# Antibody substitutions against a Polyangium CBM3 domain-containing protein

The target was a CBM3 domain-containing protein from Polyangium. Its site consisted mostly of loops, with a few strand residues, and the binder was an antibody Fv.

Target sequence: MRYKASDTNATNAEIKPHFNVVNGSDASVSLSELTIRYYYTLEPNGSQSEVFHCDYAFVGCGKVSGAFMTTSGANADHYLQVSFSGADVLAPGQQSGEIQARYNKSDYASYDETNDYSFDPTKTSFTEWDRVTLYHNGTLVWGVEP

Starting Fv: VH: QVQLQQSRAELARPGASVKMSCKASGYTFILYYMQWVKQRPGQALEWIGYIDTFFGETKNNQKFKDKATLTADKSSSTAYMQLSSLTSDDSAVYYCARGFSRYDYWGQGTTLTVSS VL: DIVLTQSPAILSVTPGDSVSLSCRASQSVSNKLHWYQQRSHESPRLLITYTSTLASGIPSRFSGNGSGTDFTLNINSVETEDFGMYFCQQGRIDTSTFGGGTKLEIK

Predicted complex (target, then binder):
Amino acid sequence: MRYKASDTNATNAEIKPHFNVVNGSDASVSLSELTIRYYYTLEPNGSQSEVFHCDYAFVGCGKVSGAFMTTSGANADHYLQVSFSGADVLAPGQQSGEIQARYNKSDYASYDETNDYSFDPTKTSFTEWDRVTLYHNGTLVWGVEP
Amino acid sequence: QVQLQQSRAELARPGASVKMSCKASGYTFILYYMQWVKQRPGQALEWIGYIDTFFGETKNNQKFKDKATLTADKSSSTAYMQLSSLTSDDSAVYYCARGFSRYDYWGQGTTLTVSS
Amino acid sequence: DIVLTQSPAILSVTPGDSVSLSCRASQSVSNKLHWYQQRSHESPRLLITYTSTLASGIPSRFSGNGSGTDFTLNINSVETEDFGMYFCQQGRIDTSTFGGGTKLEIK
Repeated sequence: MRYKASDTNATNAEIKPHFNVVNGSDASVSLSELTIRYYYTLEPNGSQSEVFHCDYAFVGCGKVSGAFMTTSGANADHYLQVSFSGADVLAPGQQSGEIQARYNKSDYASYDETNDYSFDPTKTSFTEWDRVTLYHNGTLVWGVEP
Repeated sequence: QVQLQQSRAELARPGASVKMSCKASGYTFILYYMQWVKQRPGQALEWIGYIDTFFGETKNNQKFKDKATLTADKSSSTAYMQLSSLTSDDSAVYYCARGFSRYDYWGQGTTLTVSS
Repeated sequence: DIVLTQSPAILSVTPGDSVSLSCRASQSVSNKLHWYQQRSHESPRLLITYTSTLASGIPSRFSGNGSGTDFTLNINSVETEDFGMYFCQQGRIDTSTFGGGTKLEIK
């Protein structure tokens, strides 16, 4: 699982985690069986209602969905869950290509990313990052949960 | 049908540079990493590095970090390796291979001979 | 860096013999250990992937087993086309390592 912080500022109205998935297993995997979790904290300022956007995806943004979930952990009380639809398959060794996710509070109030488990401003190009987790049919297959 | 077609054999002098190519066909080039491997006559395979053909990012074996430069041209589905400051130790067959963990398709190899 | 040690370096056999080739890793590579065959004057070809999975078009006389640090390639009833070099390769991390190879030669 590879990640890039598109905007490295620690305080932002829009959070822009970008992803690329490489199938490192011995079997083909349907993209629709995969989910990605990006863990963050939701500060009490502004709207607590959040909006997901796909700015670009090689597979097509119409196949990319985001949902906001609650959790508990160090520097993580929420996560963005990125999921996929359609019939796309990743063969062994195949990458998904770029997925440009973005989310914001409905009123564009700022986030503080300094306490976000998955945020790393040093990741300015796609790098393996185990604080972004990957699931296959709900089973953790990459990374460390908070 | 996946095919990796490598450029012709090269003859070079010490201190020169050469650039060899690996043209991919039969699959979507930018969705797979391209690997480069060195083999001296009668010796083991030695990993040089890879290029992420989607993003253009590379990783080299530390032994080759100042020797080999990996690039790719998405529009022609071609990966390139440039070898610089050639010595006789660079005389070998060089392979390109597709993959990240496992290398499922290999080129036919390009033979480099470095002689004074 | 992960070091792969193959043994024996040379294995002399008669066609019809069954053989096992060893690959040992300096640290665990999980199941991400792959085997390649290289016949004389040919490119390497993938034989076994992820320790034990046969690559497409590979005869069933080839098999693999092992885990972690100790891996084996088995060839049941060696055929004349099987002579050549065999390499293991680890793909656990984004850097790769090959073993030194085992030469399978006719006795």

Numbering ran sequentially along each chain. All structures and effects were computed predictions, not measurements.

The starting Fv served as the first working design. Its heavy-chain loops lay against target R2, N20, V22, F58, F126 and the G93–E98 stretch, while light-chain Y50 met the target's G24–D26 loop.

## Design 1: heavy-chain F54I, light-chain Y50R

This pair was predicted to bind far more weakly than the working design. Heavy-chain F54 had covered target F58, Q95, G97 and E98, and light-chain Y50 had hydrogen-bonded to the backbone of target G24 and S25. The variant could not be placed reliably, and losing either ring may have mattered.

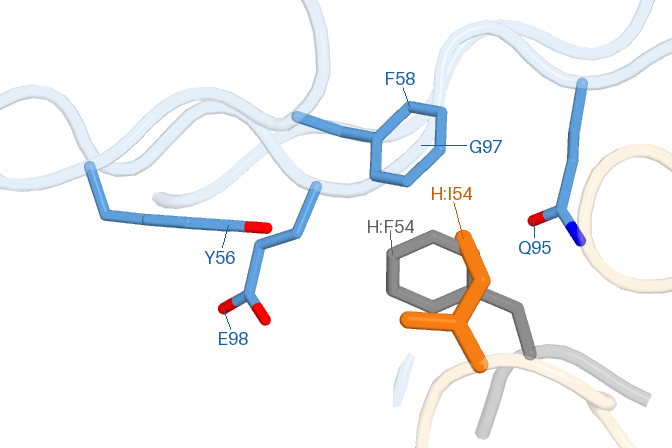
Heavy-chain F54I (old side chain gray, new orange) is shown with target Y56, F58, Q95, G97 and E98 (blue). Each close-up shows one of several predicted models, with close polar atoms joined by dashes; the text counts only contacts that most of the models share.

## Design 2: heavy-chain Y32I and F55Y

Given these substitutions, binding was expected to fall far short of the working design's. Heavy-chain Y32 had hydrogen-bonded to target Q94, and heavy-chain F55 had rested against target N20, E98 and F126. Burying a new hydroxyl there may have been costly, but no dependable complex emerged to show it.

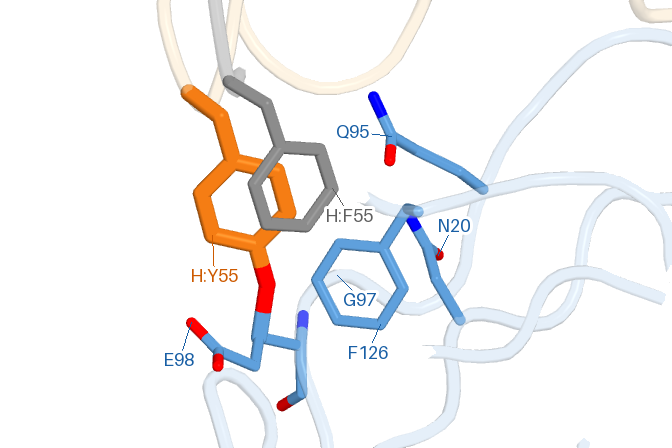
Heavy-chain F55Y is shown with target N20, E98 and F126.

## Design 3: heavy-chain Y32T, light-chain Y50F

When this pair entered the working design, predicted binding held about steady, and it was not kept. Heavy-chain T32 only grazed target G93 and Q94. Light-chain F50 still lay against target S25 and D26, without the backbone hydrogen bonds. Neither tyrosine seemed indispensable, although new packing elsewhere, on target G93 and E128, may have compensated.

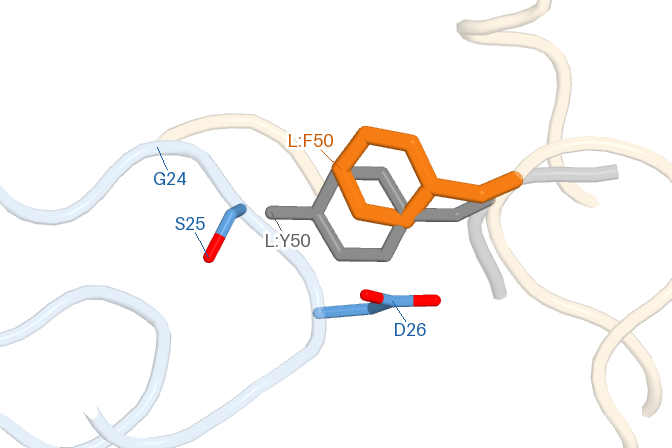
Light-chain Y50F is shown with target G24, S25 and D26.

## Design 4: heavy-chain D52T and F100E

Against the working design, this variant lost heavily on predicted affinity. Heavy-chain D52 had formed a salt bridge with target R2, and heavy-chain F100 had covered target V22. The new placement was uncertain, but removing a charge partner and putting a carboxylate beside valine were both plausible costs.

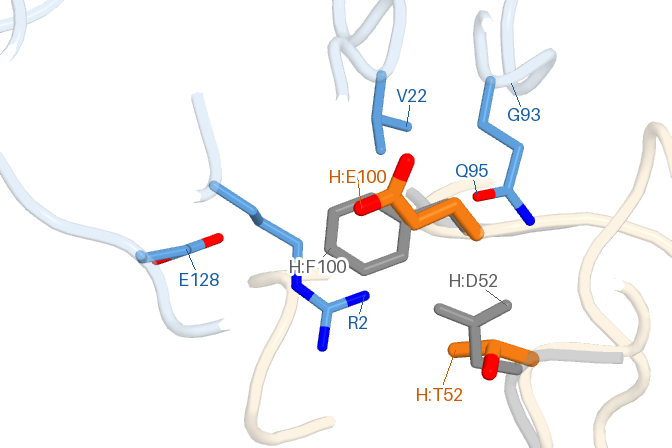
Heavy-chain D52T and F100E are overlaid on the earlier pose, near target R2, V22 and Q95.

## Design 5: heavy-chain Y32H and F55R

This variant was modelled as associating far less readily than the working design, and its position was unresolved. Histidine replaced the ring beside target G93 and Q94. Arginine replaced the one against target F126, perhaps also bringing positive charge too near target R2.

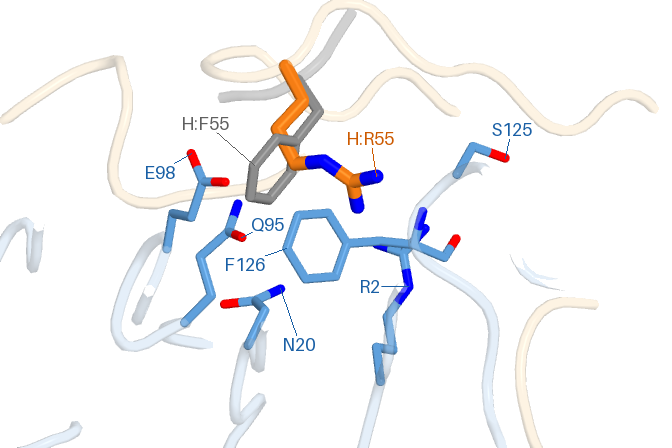
Heavy-chain F55R is overlaid on the earlier pose, near target R2, E98 and F126.

## Design 6: heavy-chain L31F and Y33F

Predicted binding improved greatly, and this variant became the working design. Heavy-chain F31 kept leucine's contacts with target F58 and Q94 and its backbone hydrogen bond to target Q95. Heavy-chain F33 traded a hydrogen bond to target R2 for packing against R2 and Q95, while staying on V22.

Flat, nonpolar rings may have fitted these surfaces better, though neither substitution was tested alone. Elsewhere, heavy-chain F100 reached target E128, while heavy-chain I30 lost its contacts with target F58 and Q95.

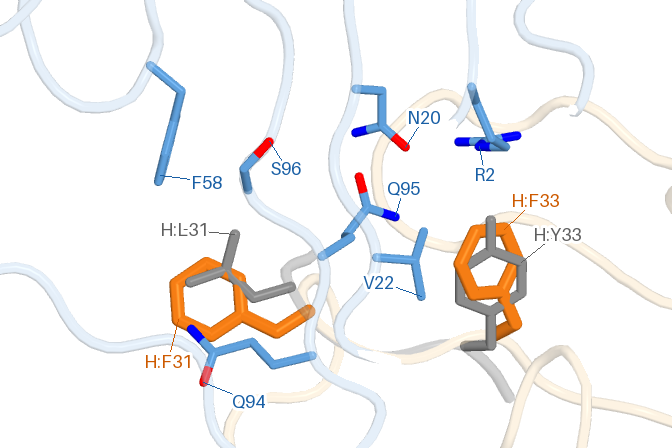
Heavy-chain L31F and Y33F are shown with target R2, V22, F58, Q94 and Q95.

## Design 7: heavy-chain F33W, light-chain T53P

Relative to the working design, computed binding was far weaker. Heavy-chain W33 left target V22 and only brushed R2 and Q95, suggesting that the larger ring fitted poorly. Light-chain position 53 stayed marginal to target D26, although proline could have strained its loop.

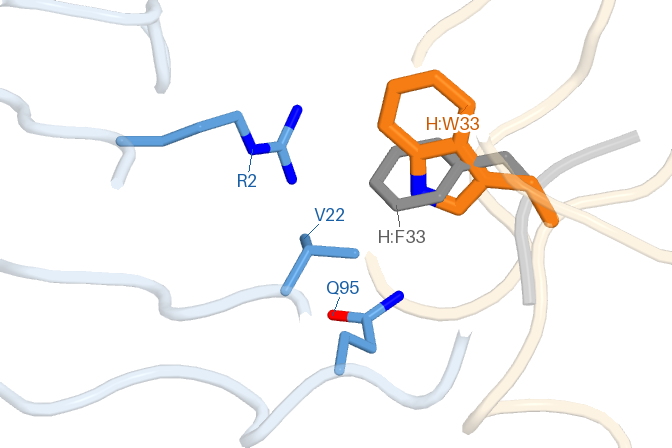
Heavy-chain F33W is shown with target R2, V22 and Q95.

## Design 8: heavy-chain E57L, light-chain R92K

With this pair, the variant was expected to roughly equal the working design, which was retained. Heavy-chain L57 settled against target S125 and F126, where glutamate had made little contact. Light-chain K92 lost arginine's faint touch on target E128. The added packing brought no evident net benefit.

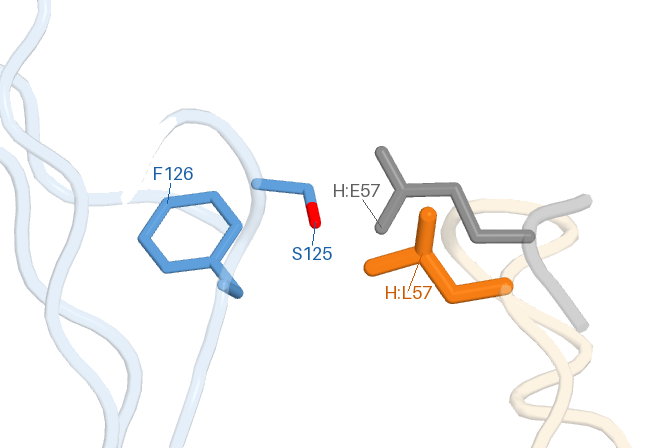
Heavy-chain E57L is shown with target S125 and F126.

## Design 9: light-chain D94E and T95V

When these substitutions entered the working design, predicted binding improved, and both were carried forward. Light-chain D94 had scarcely reached target T127 and E128. The longer glutamate packed against target E128 and formed hydrogen bonds involving the backbone of each, perhaps offsetting their like charges. Light-chain position 95 had no stable target contact before or after, but valine may have helped shape the loop.

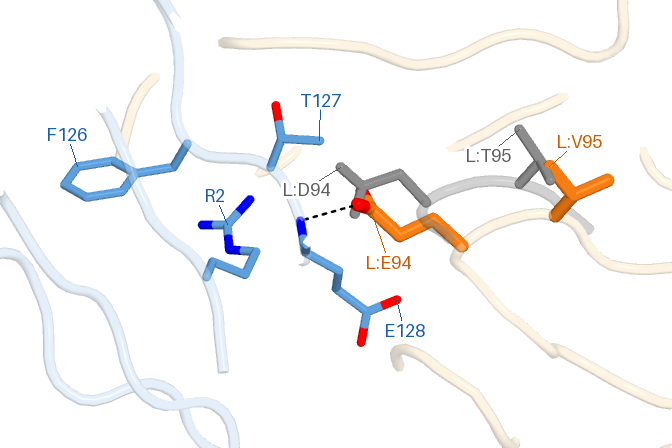
Light-chain D94E and T95V are shown with target T127 and E128.

## Design 10: heavy-chain F55H, light-chain Y50E

Against the working design, this variant lost on predicted affinity. Heavy-chain H55 stayed on target G97 and F126 but left E98. Light-chain E50 gave up tyrosine's hydrogen bond to target G24 and sat beside target D26, where the two acids probably repelled each other.

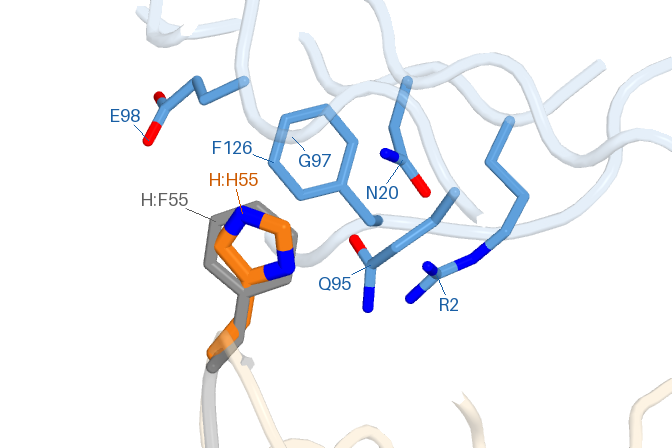
Heavy-chain F55H is shown with target G97, E98 and F126.

## Design 11: heavy-chain F54Y and S101L

This variant was predicted to associate far less readily than the working design. Heavy-chain Y54 preserved the packing on target F58, Q95 and G97, and heavy-chain L101 lost only a slight touch on target G24. These local contacts did not explain so large a drop, though light-chain E94 also lost part of its hold on target E128.

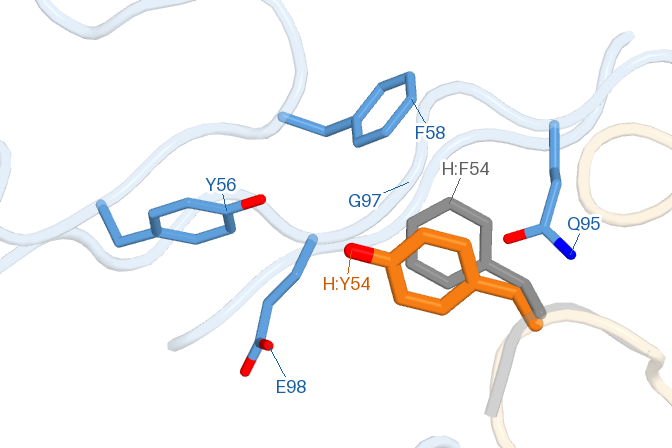
Heavy-chain F54Y is shown with target F58, Q95 and G97.

## Design 12: heavy-chain F54L, light-chain K32W

Modelled binding deteriorated versus the working design. Heavy-chain L54 kept target Q95 but no longer reached F58 or G97. Light-chain W32 packed against target W142, which lysine had only skimmed. That gain may have been too small to repay the loss of phenylalanine's broad face.

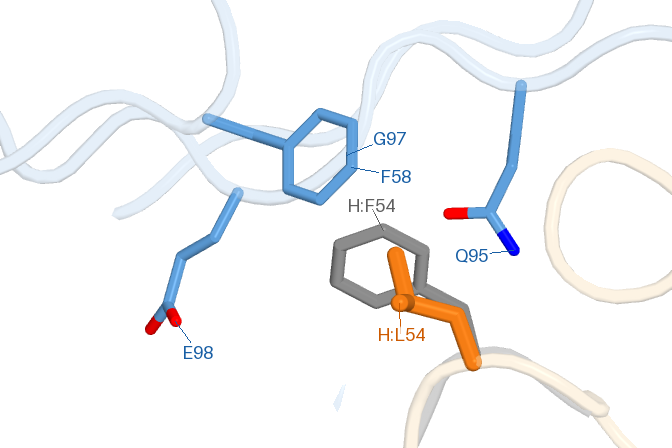
Heavy-chain F54L is shown with target F58, Q95 and G97.

## Design 13: heavy-chain Y32I, light-chain T53R

Compared with the working design, predicted binding was weaker. Heavy-chain I32 largely withdrew from target G93 and Q94, while light-chain R53 replaced a hydrogen bond to target D26 with a salt bridge. Threonine had lost similar packing in design 3 without a net penalty, so the cause remained unclear.

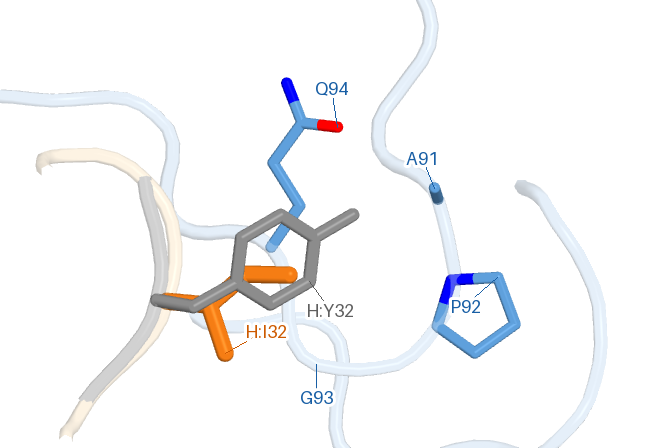
Heavy-chain Y32I is shown with target G93 and Q94.

## Design 14: heavy-chain G56D and R102F

Given this pair, the variant was expected to surpass the working design in binding, and it took over that role. Heavy-chain F102 lay against target S25 and D26, which arginine had only grazed, and light-chain T49 gained a hydrogen bond to target D26. Closer coverage of this loop was a plausible cause. Heavy-chain D56, like glycine, made no lasting contact, but could have acted indirectly.

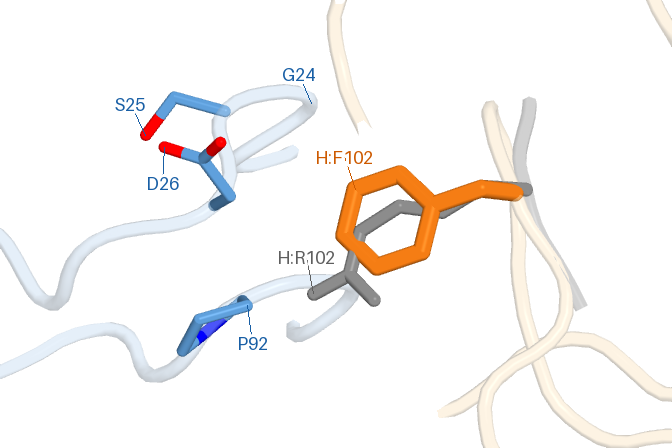
Heavy-chain R102F is shown with target S25, D26 and P92.

## Design 15: heavy-chain F31H and D52K

When these substitutions entered the working design, predicted binding declined sharply, leaving no trustworthy complex. Lysine reversed the charge that had paired with target R2, probably turning attraction into repulsion. Histidine also put a more polar ring where phenylalanine had met target F58 and Q94.

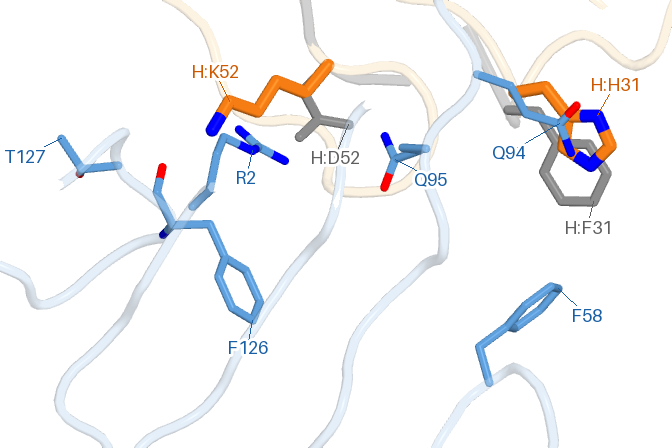
Heavy-chain F31H and D52K are overlaid on the earlier pose, near target R2, F58, Q94 and Q95.

## Design 16: heavy-chain Y32F, light-chain E94D

Against the working design, this variant roughly tied on predicted affinity and was not kept. Heavy-chain F32 preserved the packing on target G93 and Q94. Light-chain D94 kept its backbone hydrogen bond to target E128 but lost glutamate's packing and its bond to that residue's backbone. The tie cautioned against crediting glutamate alone for design 9.

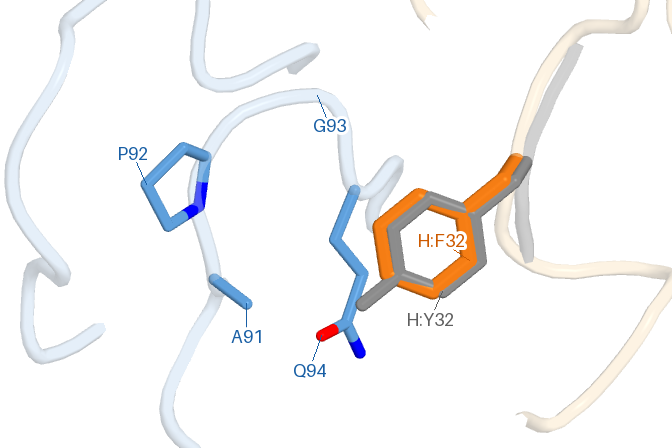
Heavy-chain Y32F is shown with target G93 and Q94.

## The final design and what the target favored

Design 14 was the best overall, with far better predicted binding than the start. It carried heavy-chain L31F, Y33F, G56D and R102F, plus light-chain D94E and T95V, and its interface was modelled with confidence.

Final Fv: VH: QVQLQQSRAELARPGASVKMSCKASGYTFIFYFMQWVKQRPGQALEWIGYIDTFFDETKNNQKFKDKATLTADKSSSTAYMQLSSLTSDDSAVYYCARGFSFYDYWGQGTTLTVSS VL: DIVLTQSPAILSVTPGDSVSLSCRASQSVSNKLHWYQQRSHESPRLLITYTSTLASGIPSRFSGNGSGTDFTLNINSVETEDFGMYFCQQGRIEVSTFGGGTKLEIK

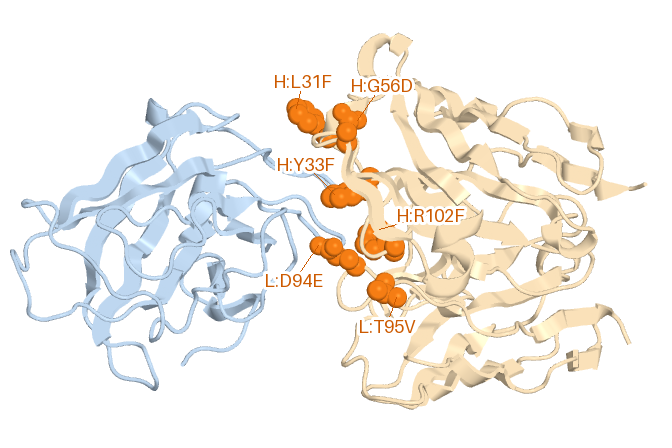
The final complex is shown with the target pale blue, the binder pale orange and the changed side chains as orange spheres.

Because substitutions came in pairs, preferences at single positions remained inferences. The predictions favored a phenylalanine-rich heavy-chain surface: F31 and F54 around target F58 and Q95, F33 on target R2 and V22, F55 on target G97, E98 and F126, F100 on target V22 and E128, and F102 on target S25 and D26. Among these rings, they favored an acid, heavy-chain D52, paired with target R2.

Light-chain T49, Y50 and T53 supplied neutral hydrogen-bonding partners for the target's G24–D26 loop. Light-chain position 94 appeared to accept either acid beside target E128, and heavy-chain position 32 tolerated phenylalanine or threonine in the pairs tried.

The predictions disfavored variants that removed the acid at heavy-chain 52, enlarged heavy-chain 33 to tryptophan, or put a charge at heavy-chain 100 or light-chain 50. Every variant that replaced heavy-chain F54 or F55, even with tyrosine, was also predicted to bind less well.